Substitutions in a nanobody against a DUF2922 domain

The target, a DUF2922 domain-containing protein from Marinilactibacillus: MSTTLELRFKTGEGKSKTLGISQPVMGLDSEVVEAAMQKVVDQNMFEKEGVNLFESIKGARYVTRTVDELFETE

The starting nanobody: EVQLQASGGGLVQPGGSLRLSCAASGIISDGFLMSWYRQAPGKQREVVATIIFGGIRLYQDSVEGRFTISRDMAKNTVYLQMNSLKPEDTAVYFCNAFDLTRGGGDYWGQGTQVTVSS

Structure prediction before any mutation:
């Protein structure tokens, strides 16, 4: 079982950019996470090839992946 | 309460290196967003590098490949390693912390002067 905190942004070209944080602090308040993401947006200095990577906030979520092995051969 | 103290600035020739330090008086952890900003004369303060939640590092395009943000959790310190310095890097550098685990506290350190000149 593994959990990732995904911080999801829209780029200056309208595409998606996600920052995936492994082994995240759990139970973070949504308002505080949104404020941290807004801080990254407001810093407004992170671009690739002329495109702002963090133009606006799309959302944030914890994503947990579980694997139930039915069988495995060698 | 987190208190931050930036140090390590100085005068250096173009092409030189400096390491800035930002010592925290509280516990810094993956629950903090840490940034280095700089302000050159007559310009607005701008972010140079940010380290987020568990070690994701973001850099302003003009410094990427030359500057590295890092943390030493044992020393409670955030660093900015600056290599291949250029005159346009001349500025007062500030460290900043945003605490995600205490209702969103925002903390600033005192600035340290970096001057790149021949």
């Amino acid at each position: 079982m593994s959990t990732t905190l995904e911080l999801r942004f829209k780029t200056g070209e309208g595409k998606s950019k996600t920052l995936g944080i492994s082994q995240p602090v759990m139970g973070l308040d949504s308002e505080v996470v949104e404020a941290a993401m807004q801080k990254v947006v407001d810093q407004n200095m992170f671009e690739k090839e002329g495109v702002n990577l963090f133009e606006s906030i799309k959302g944030a979520r914890y994503v947990t992946r579980t694997v139930d092995e039915l069988f495995e051969t060698e | 309460e987190v208190q931050l103290q930036a140090s390590g600035g100085g005068l250096v020739q173009p092409g030189g290196s400096l390491r800035l330090s930002c010592a925290a008086s509280g516990i810094i952890s993956d629950g903090f967003l840490m940034s280095w900003y700089r302000q050159a004369p007559g310009k607005q303060r701008e972010v140079v590098a940010t380290i987020i939640f568990g070690g994701i590092r973001l850099y302003q395009d003009s410094v990427e490949g030359r500057f590295t943000i890092s943390r030493d959790m044992a020393k409670n310190t955030v660093y900015l390693q600056m290599n291949s310095l250029k005159p346009e890097d001349t500025a007062v550098y500030f460290c900043n912390a945003f605490d995600l685990t205490r209702g969103g506290g925002d903390y600033w350190g005192q600035g340290t002067q970096v001057t790149v000149s021949s």

Numbering runs sequentially along each chain, with no antibody scheme. All structures and effects here come from prediction and comparison of modelled interfaces, not from measurement.

The site is a largely hydrophobic surface where a target helix, carrying V32, A35, A36, K39, V40 and Q43, meets strand residues L5, L7, L19 and I21 and a loop bearing M45, F46 and K48. The nanobody lays F53, I56 and L58 of CDR2 across this surface and sets L33 of CDR1 and F98 and L100 of CDR3 against the helix. Its S35, Y37 and T50 hydrogen-bond to target Q43, while E64 and D106 form salt bridges with target K48 and K39. This design is the first template, and each variant is made from and compared with the current template.

S35G/L58F is computed to be strongly unfavorable, and the model cannot place the variant reliably. In the template, CDR1's S35 bonds to target Q43, and CDR2's L58 nestles among target V40, F46 and F54. Glycine removes the hydroxyl and phenylalanine adds bulk, so either could be responsible.

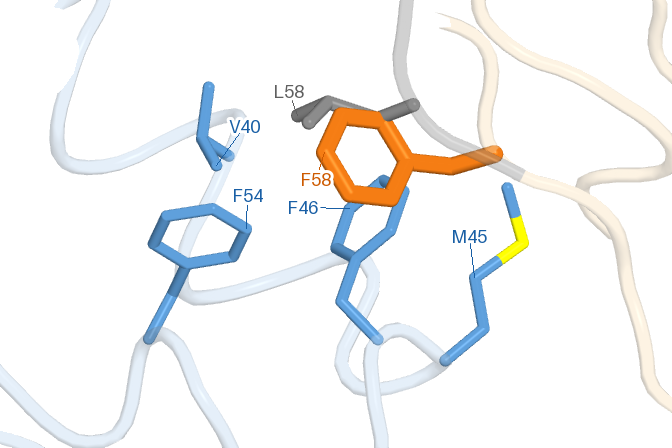
L58F beside target V40, M45, F46 and F54, with the old side chain gray, the new one orange and target residues blue. These views use one predicted model apiece and draw its polar contacts as dashes; the text goes by what most predictions agree on, which may be fewer bonds.

F98V, in CDR3, is essentially neutral by the score. The ring lies along target K39, whereas valine hardly reaches it, and the nanobody's L100 also loses target V32. These contacts seem to contribute little, and the template stays.

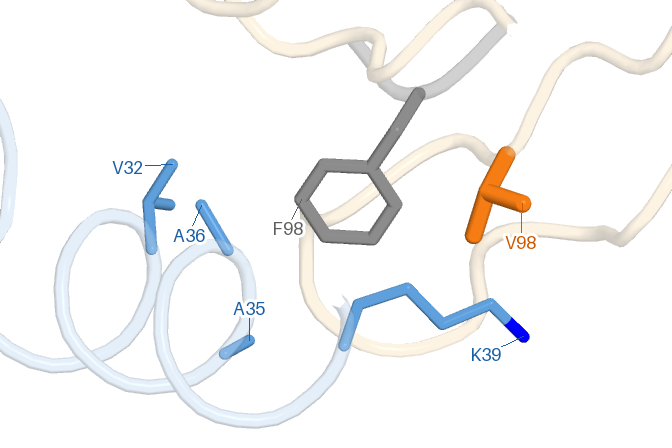
F98V with target V32, A35, A36 and K39.

S35R/L58A is predicted to destabilize the complex severely. No trustworthy pose emerges, but arginine is probably too long for serine's place beside target Q43, and alanine would leave a gap against target V40, F46 and F54. The two effects cannot be separated.

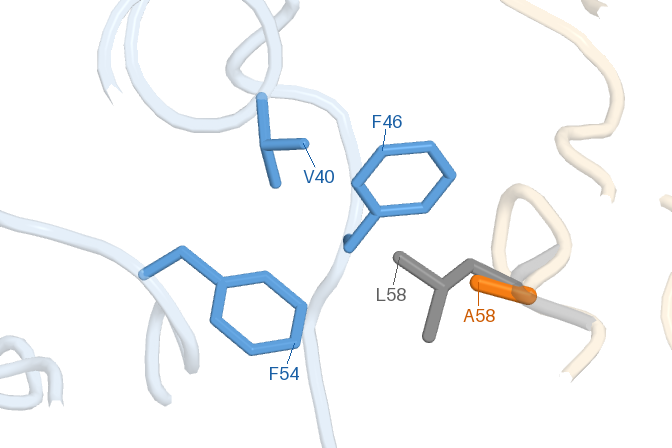
L58A laid onto the template's pose, with target V40, F46 and F54.

With D106Y, predicted binding is about unchanged. The CDR3 aspartate gives up its salt bridge to target K39, and tyrosine finds no lasting partner. The ion pair appears dispensable, as solvent-exposed ones often are, though the swap earns no place in the template.

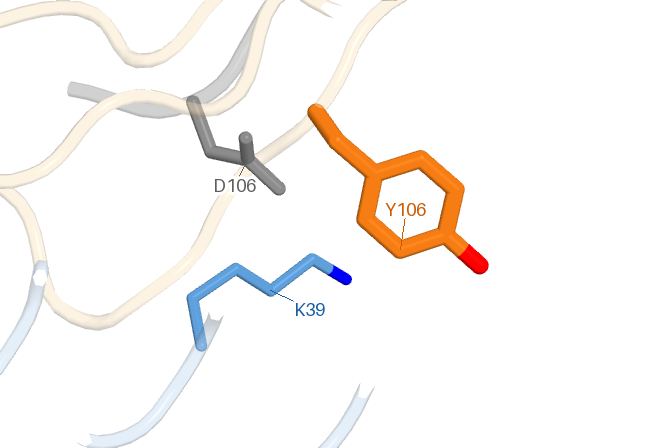
D106Y with target K39.

T50Y/I56Y is expected to hurt badly. In the template's CDR2, T50 bonds to target Q43 and I56 rests on target L19 and I21. The variant has no dependable pose, plausibly because one or both rings need more room than these positions offer.

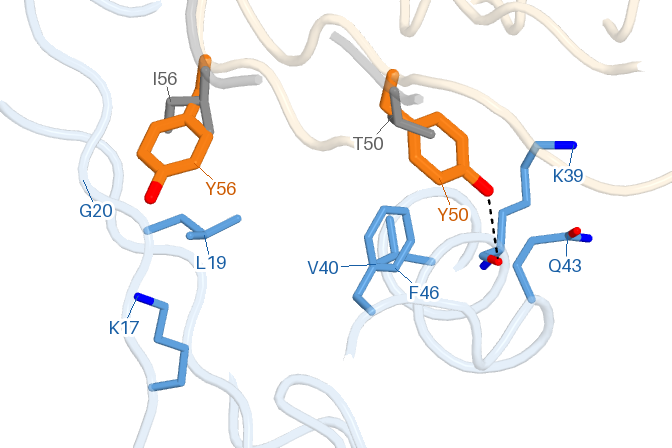
T50Y/I56Y with target residues including L19, K39, V40, Q43 and F46.

G105S is computed to be favorable and enters the template. Neither residue at this CDR3 position keeps in contact with the target, although the nanobody's F53 now reaches target L5. Serine may restrain a glycine-rich loop, but the contacts offer no direct explanation.

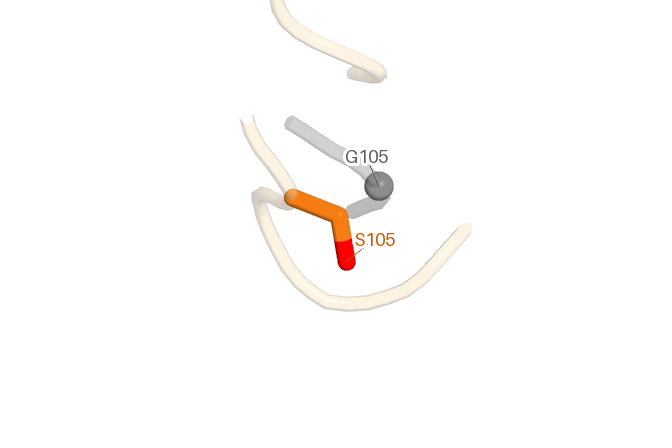
G105S, with the old nanobody laid onto the new pose and no target residue near enough to draw.

F53M is predicted to bind worse. The CDR2 phenylalanine spans target L5, I21, L28 and A36, while methionine only grazes I21. A new hydrogen bond from the nanobody's N96 to target K39 does not make up the difference. This patch seems to need a broad, rigid ring as well as hydrophobicity.

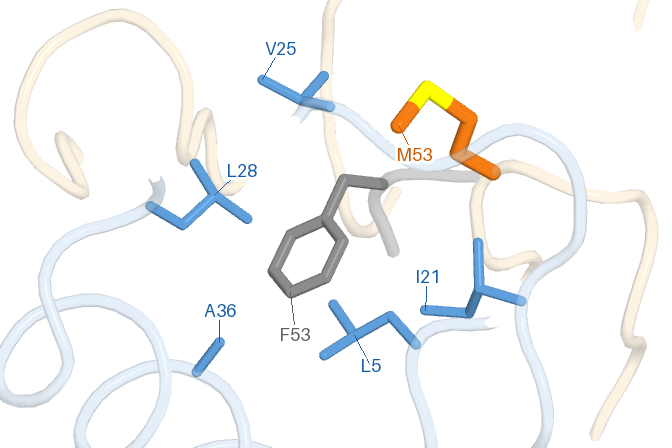
F53M with target L5, I21, V25, L28 and A36.

Y59E/L100V is inferior by the score. CDR2 position 59 only brushes target F46 before and after, and in CDR3 valine retains leucine's contacts with target V32, A35 and A36. The nanobody's F53 loses target L5, but little else changes, so the cause is unclear.

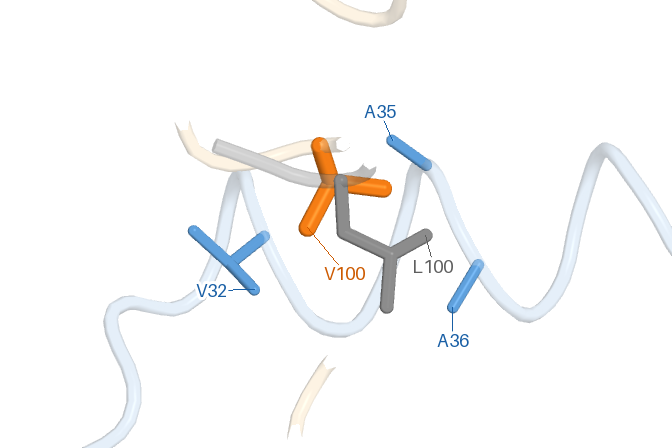
L100V with target V32, A35 and A36.

L58F/L100I is predicted to bind much worse. F58 touches the same target residues as leucine, namely L19, V40, F46 and F54. I100 keeps target A35 and A36 but lets go of V32, and the nanobody's F53 again loses target L5. Either new shape may fit poorly even though both are hydrophobic.

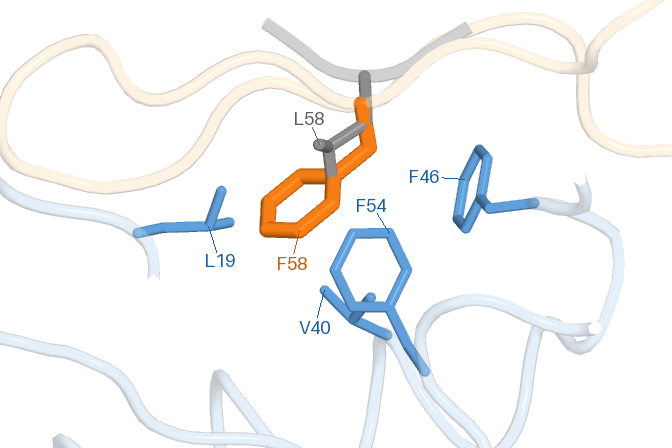
L58F with target L19, V40, F46 and F54.

I52F/G104L is predicted to stabilize the complex and becomes the template, retaining S105. In CDR2, isoleucine only skims target L7 and V40, whereas phenylalanine settles against both and adds A36. In CDR3, L104 just reaches target A35, where glycine had no persistent contact. The nanobody's E64, unpaired in the preceding template, bridges to target K48 again, and F53 loses target L5, so that contact is evidently not essential. Better filling between helix and strand by F52 is the natural reading, but the gain belongs to the pair.

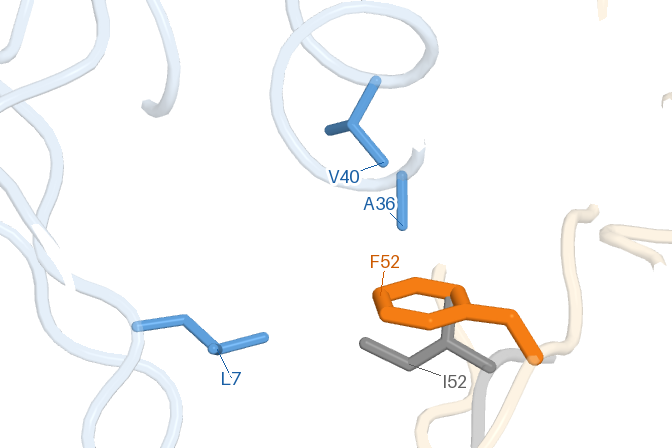
I52F with target L7, A36 and V40.

G103R is computed to be highly unfavorable. Neither residue at this CDR3 position holds onto the target, and the only contact lost is the distant bridge from the nanobody's E64 to target K48. That hardly accounts for so large an effect. Perhaps the loop needs glycine's backbone freedom here.

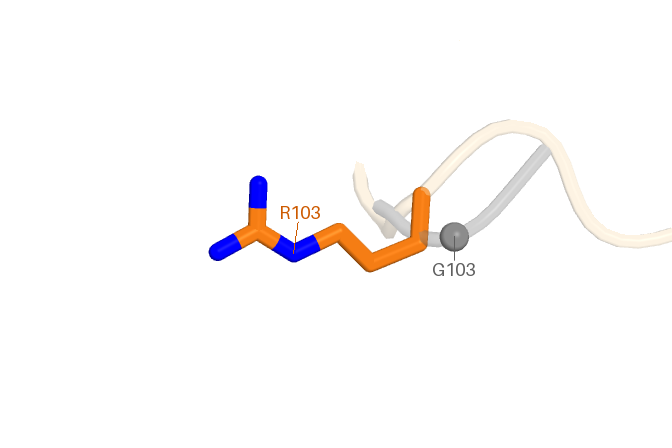
G103R, with no target residue near enough to draw.

F52Y/G54V is expected to hurt greatly, and its pose is unresolved. Tyrosine would push a hydroxyl into the nonpolar space that F52 occupies among target L7, A36 and V40. Valine would add a branched side chain where G54 of CDR2 passes lightly by target I21. Either could upset the loop's seating.

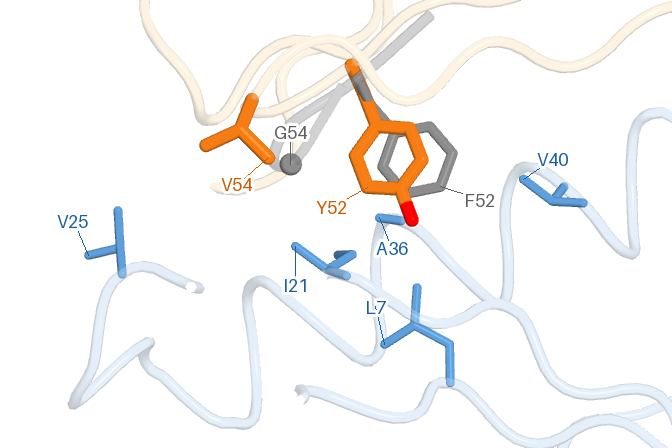
F52Y/G54V laid onto the template's pose, with target L7, I21, V25, A36 and V40.

L58I/L104K is inferior to the template by the score. Isoleucine keeps leucine's four target partners, and K104 makes fuller contact with target A35 than L104 does, but the framework's Q60 comes away from target M45. This pair alone cannot show which substitution carries the cost.

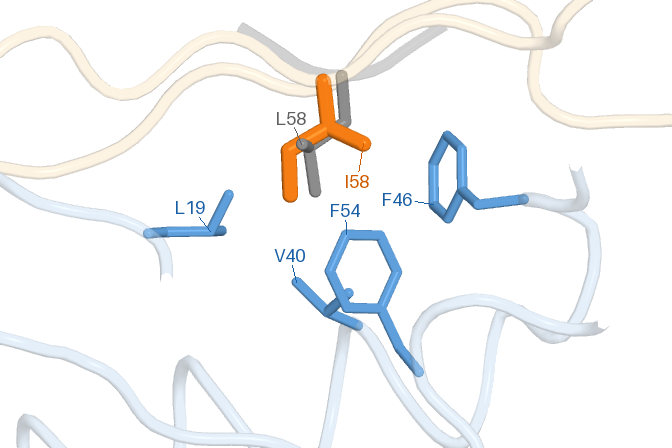
L58I with target L19, V40, F46 and F54.

L58I by itself is predicted to destabilize the complex sharply. It still meets target L19, V40, F46 and F54, yet the nanobody's F53, Q60 and L100 lose target V33, M45 and V32, respectively. Moving the branch closer to the backbone may shift how the whole nanobody sits. The milder loss in the preceding design suggests that K104 partly compensates when I58 is present.

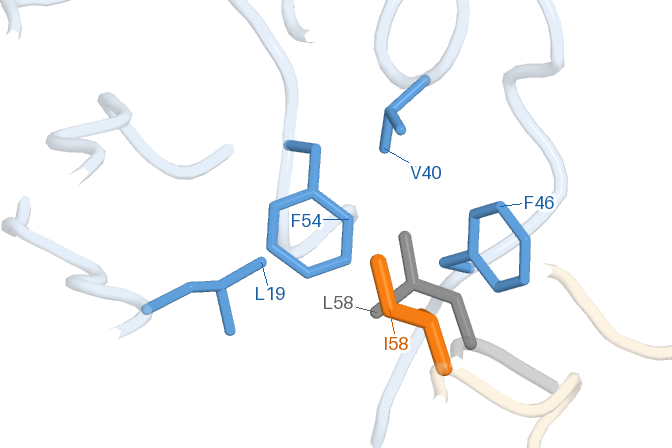
L58I among target L19, V40, F46 and F54.

L58V/L100H is far inferior by the score. Valine retains target F46 and F54 but falls short of L19 and V40, and the more polar histidine keeps only V32 on the target helix. The nanobody's F52 trades target A36 for L19, F53 loses target V33, and the E64 bridge to target K48 breaks. Both hydrophobic anchors appear to loosen.

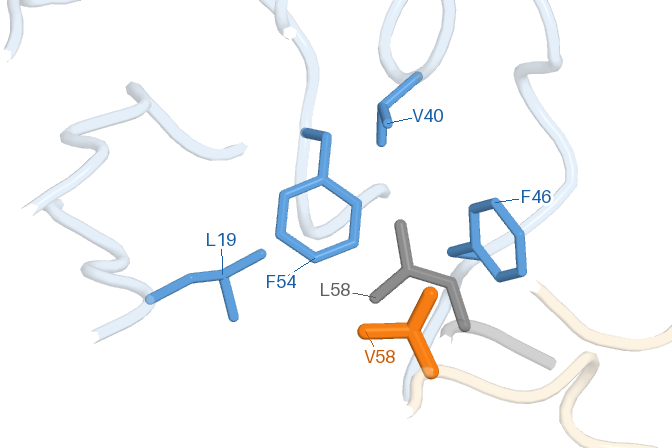
L58V with target L19, V40, F46 and F54.

S35T/G54M is predicted to bind far worse. Threonine preserves the bond to target Q43, but the framework's Y37 loses its own, while the nanobody's L33 and Q60 part from target A36 and M45. M54 does not sustain even glycine's slight contact with target I21. The extra methyl may crowd the polar network, or a side chain at 54 may distort CDR2.

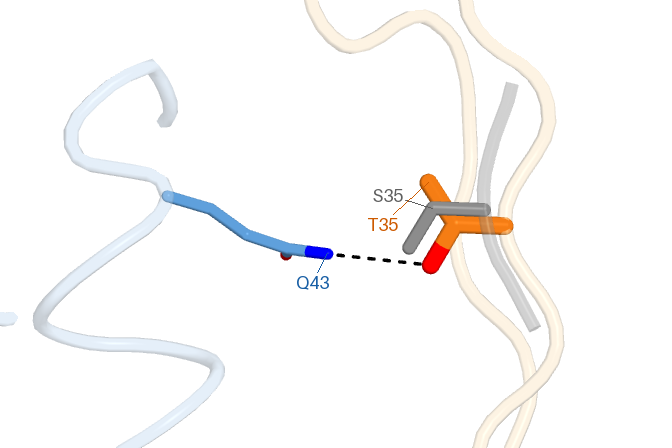
S35T with target Q43.

S29L/I56G is computed to be very unfavorable, with no reliable placement on the target. S29 of CDR1 has no regular target contact to lose, whereas glycine at 56 removes the side chain covering target L19 and I21. That makes I56G the likelier cause, though it is not tested alone.

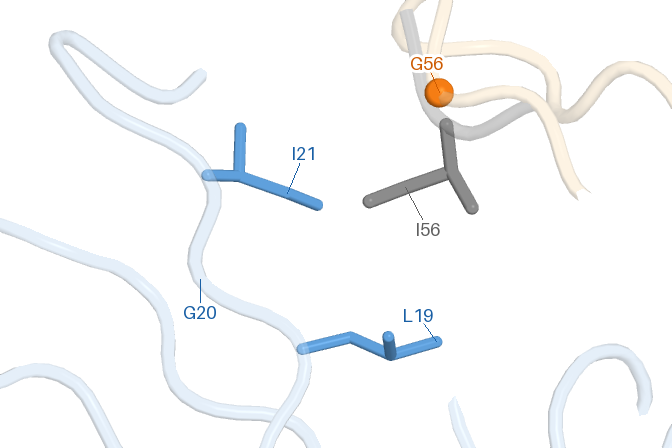
I56G laid onto the template's pose, with target L19, G20 and I21.

The best design overall carries I52F/G104L/G105S. It is predicted to bind far better than the start, and its interface is modelled with confidence.

Its sequence: EVQLQASGGGLVQPGGSLRLSCAASGIISDGFLMSWYRQAPGKQREVVATIFFGGIRLYQDSVEGRFTISRDMAKNTVYLQMNSLKPEDTAVYFCNAFDLTRGLSDYWGQGTQVTVSS

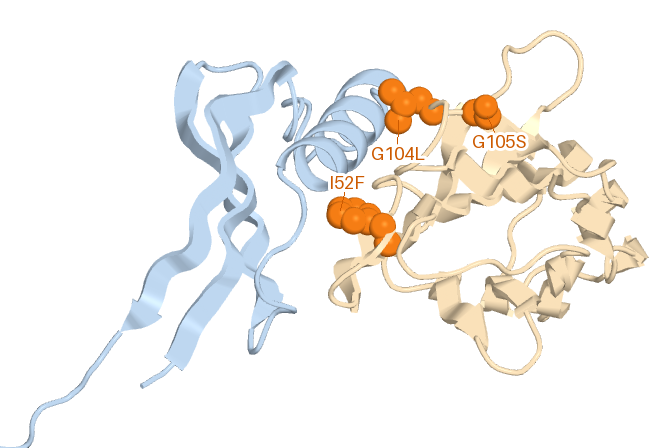
The final complex, with the target pale blue, the nanobody pale orange and side chains that differ from the start as orange spheres.

For this target, the predictions favor close hydrophobic packing by CDR2. That means phenylalanine at nanobody position 52 against target L7, A36 and V40, another at 53 against target I21, L28, V33 and A36, and isoleucine at 56 over target L19 and I21. Leucine suits position 58, among target L19, V40, F46 and F54, and position 100, along the helix. Every design replacing either leucine is computed to be unfavorable, though only L58I is tested alone.

The predictions also favor keeping the nanobody's S35, Y37 and T50 as hydrogen-bonding partners of target Q43, with V47 and Q60 against target M45 and acidic D61 and E64 facing target K48. Nanobody positions 98 and 106, beside target K39, look more tolerant. In CDR3, serine is preferred to glycine at 105, and leucine at 104 accompanies the gain with F52. The substitutions to avoid are methionine at 53, isoleucine at 58 and arginine at 103 and, on the weaker evidence of paired changes, added bulk at 35, 50 or 54, a hydroxyl on the ring at 52 and glycine at 56.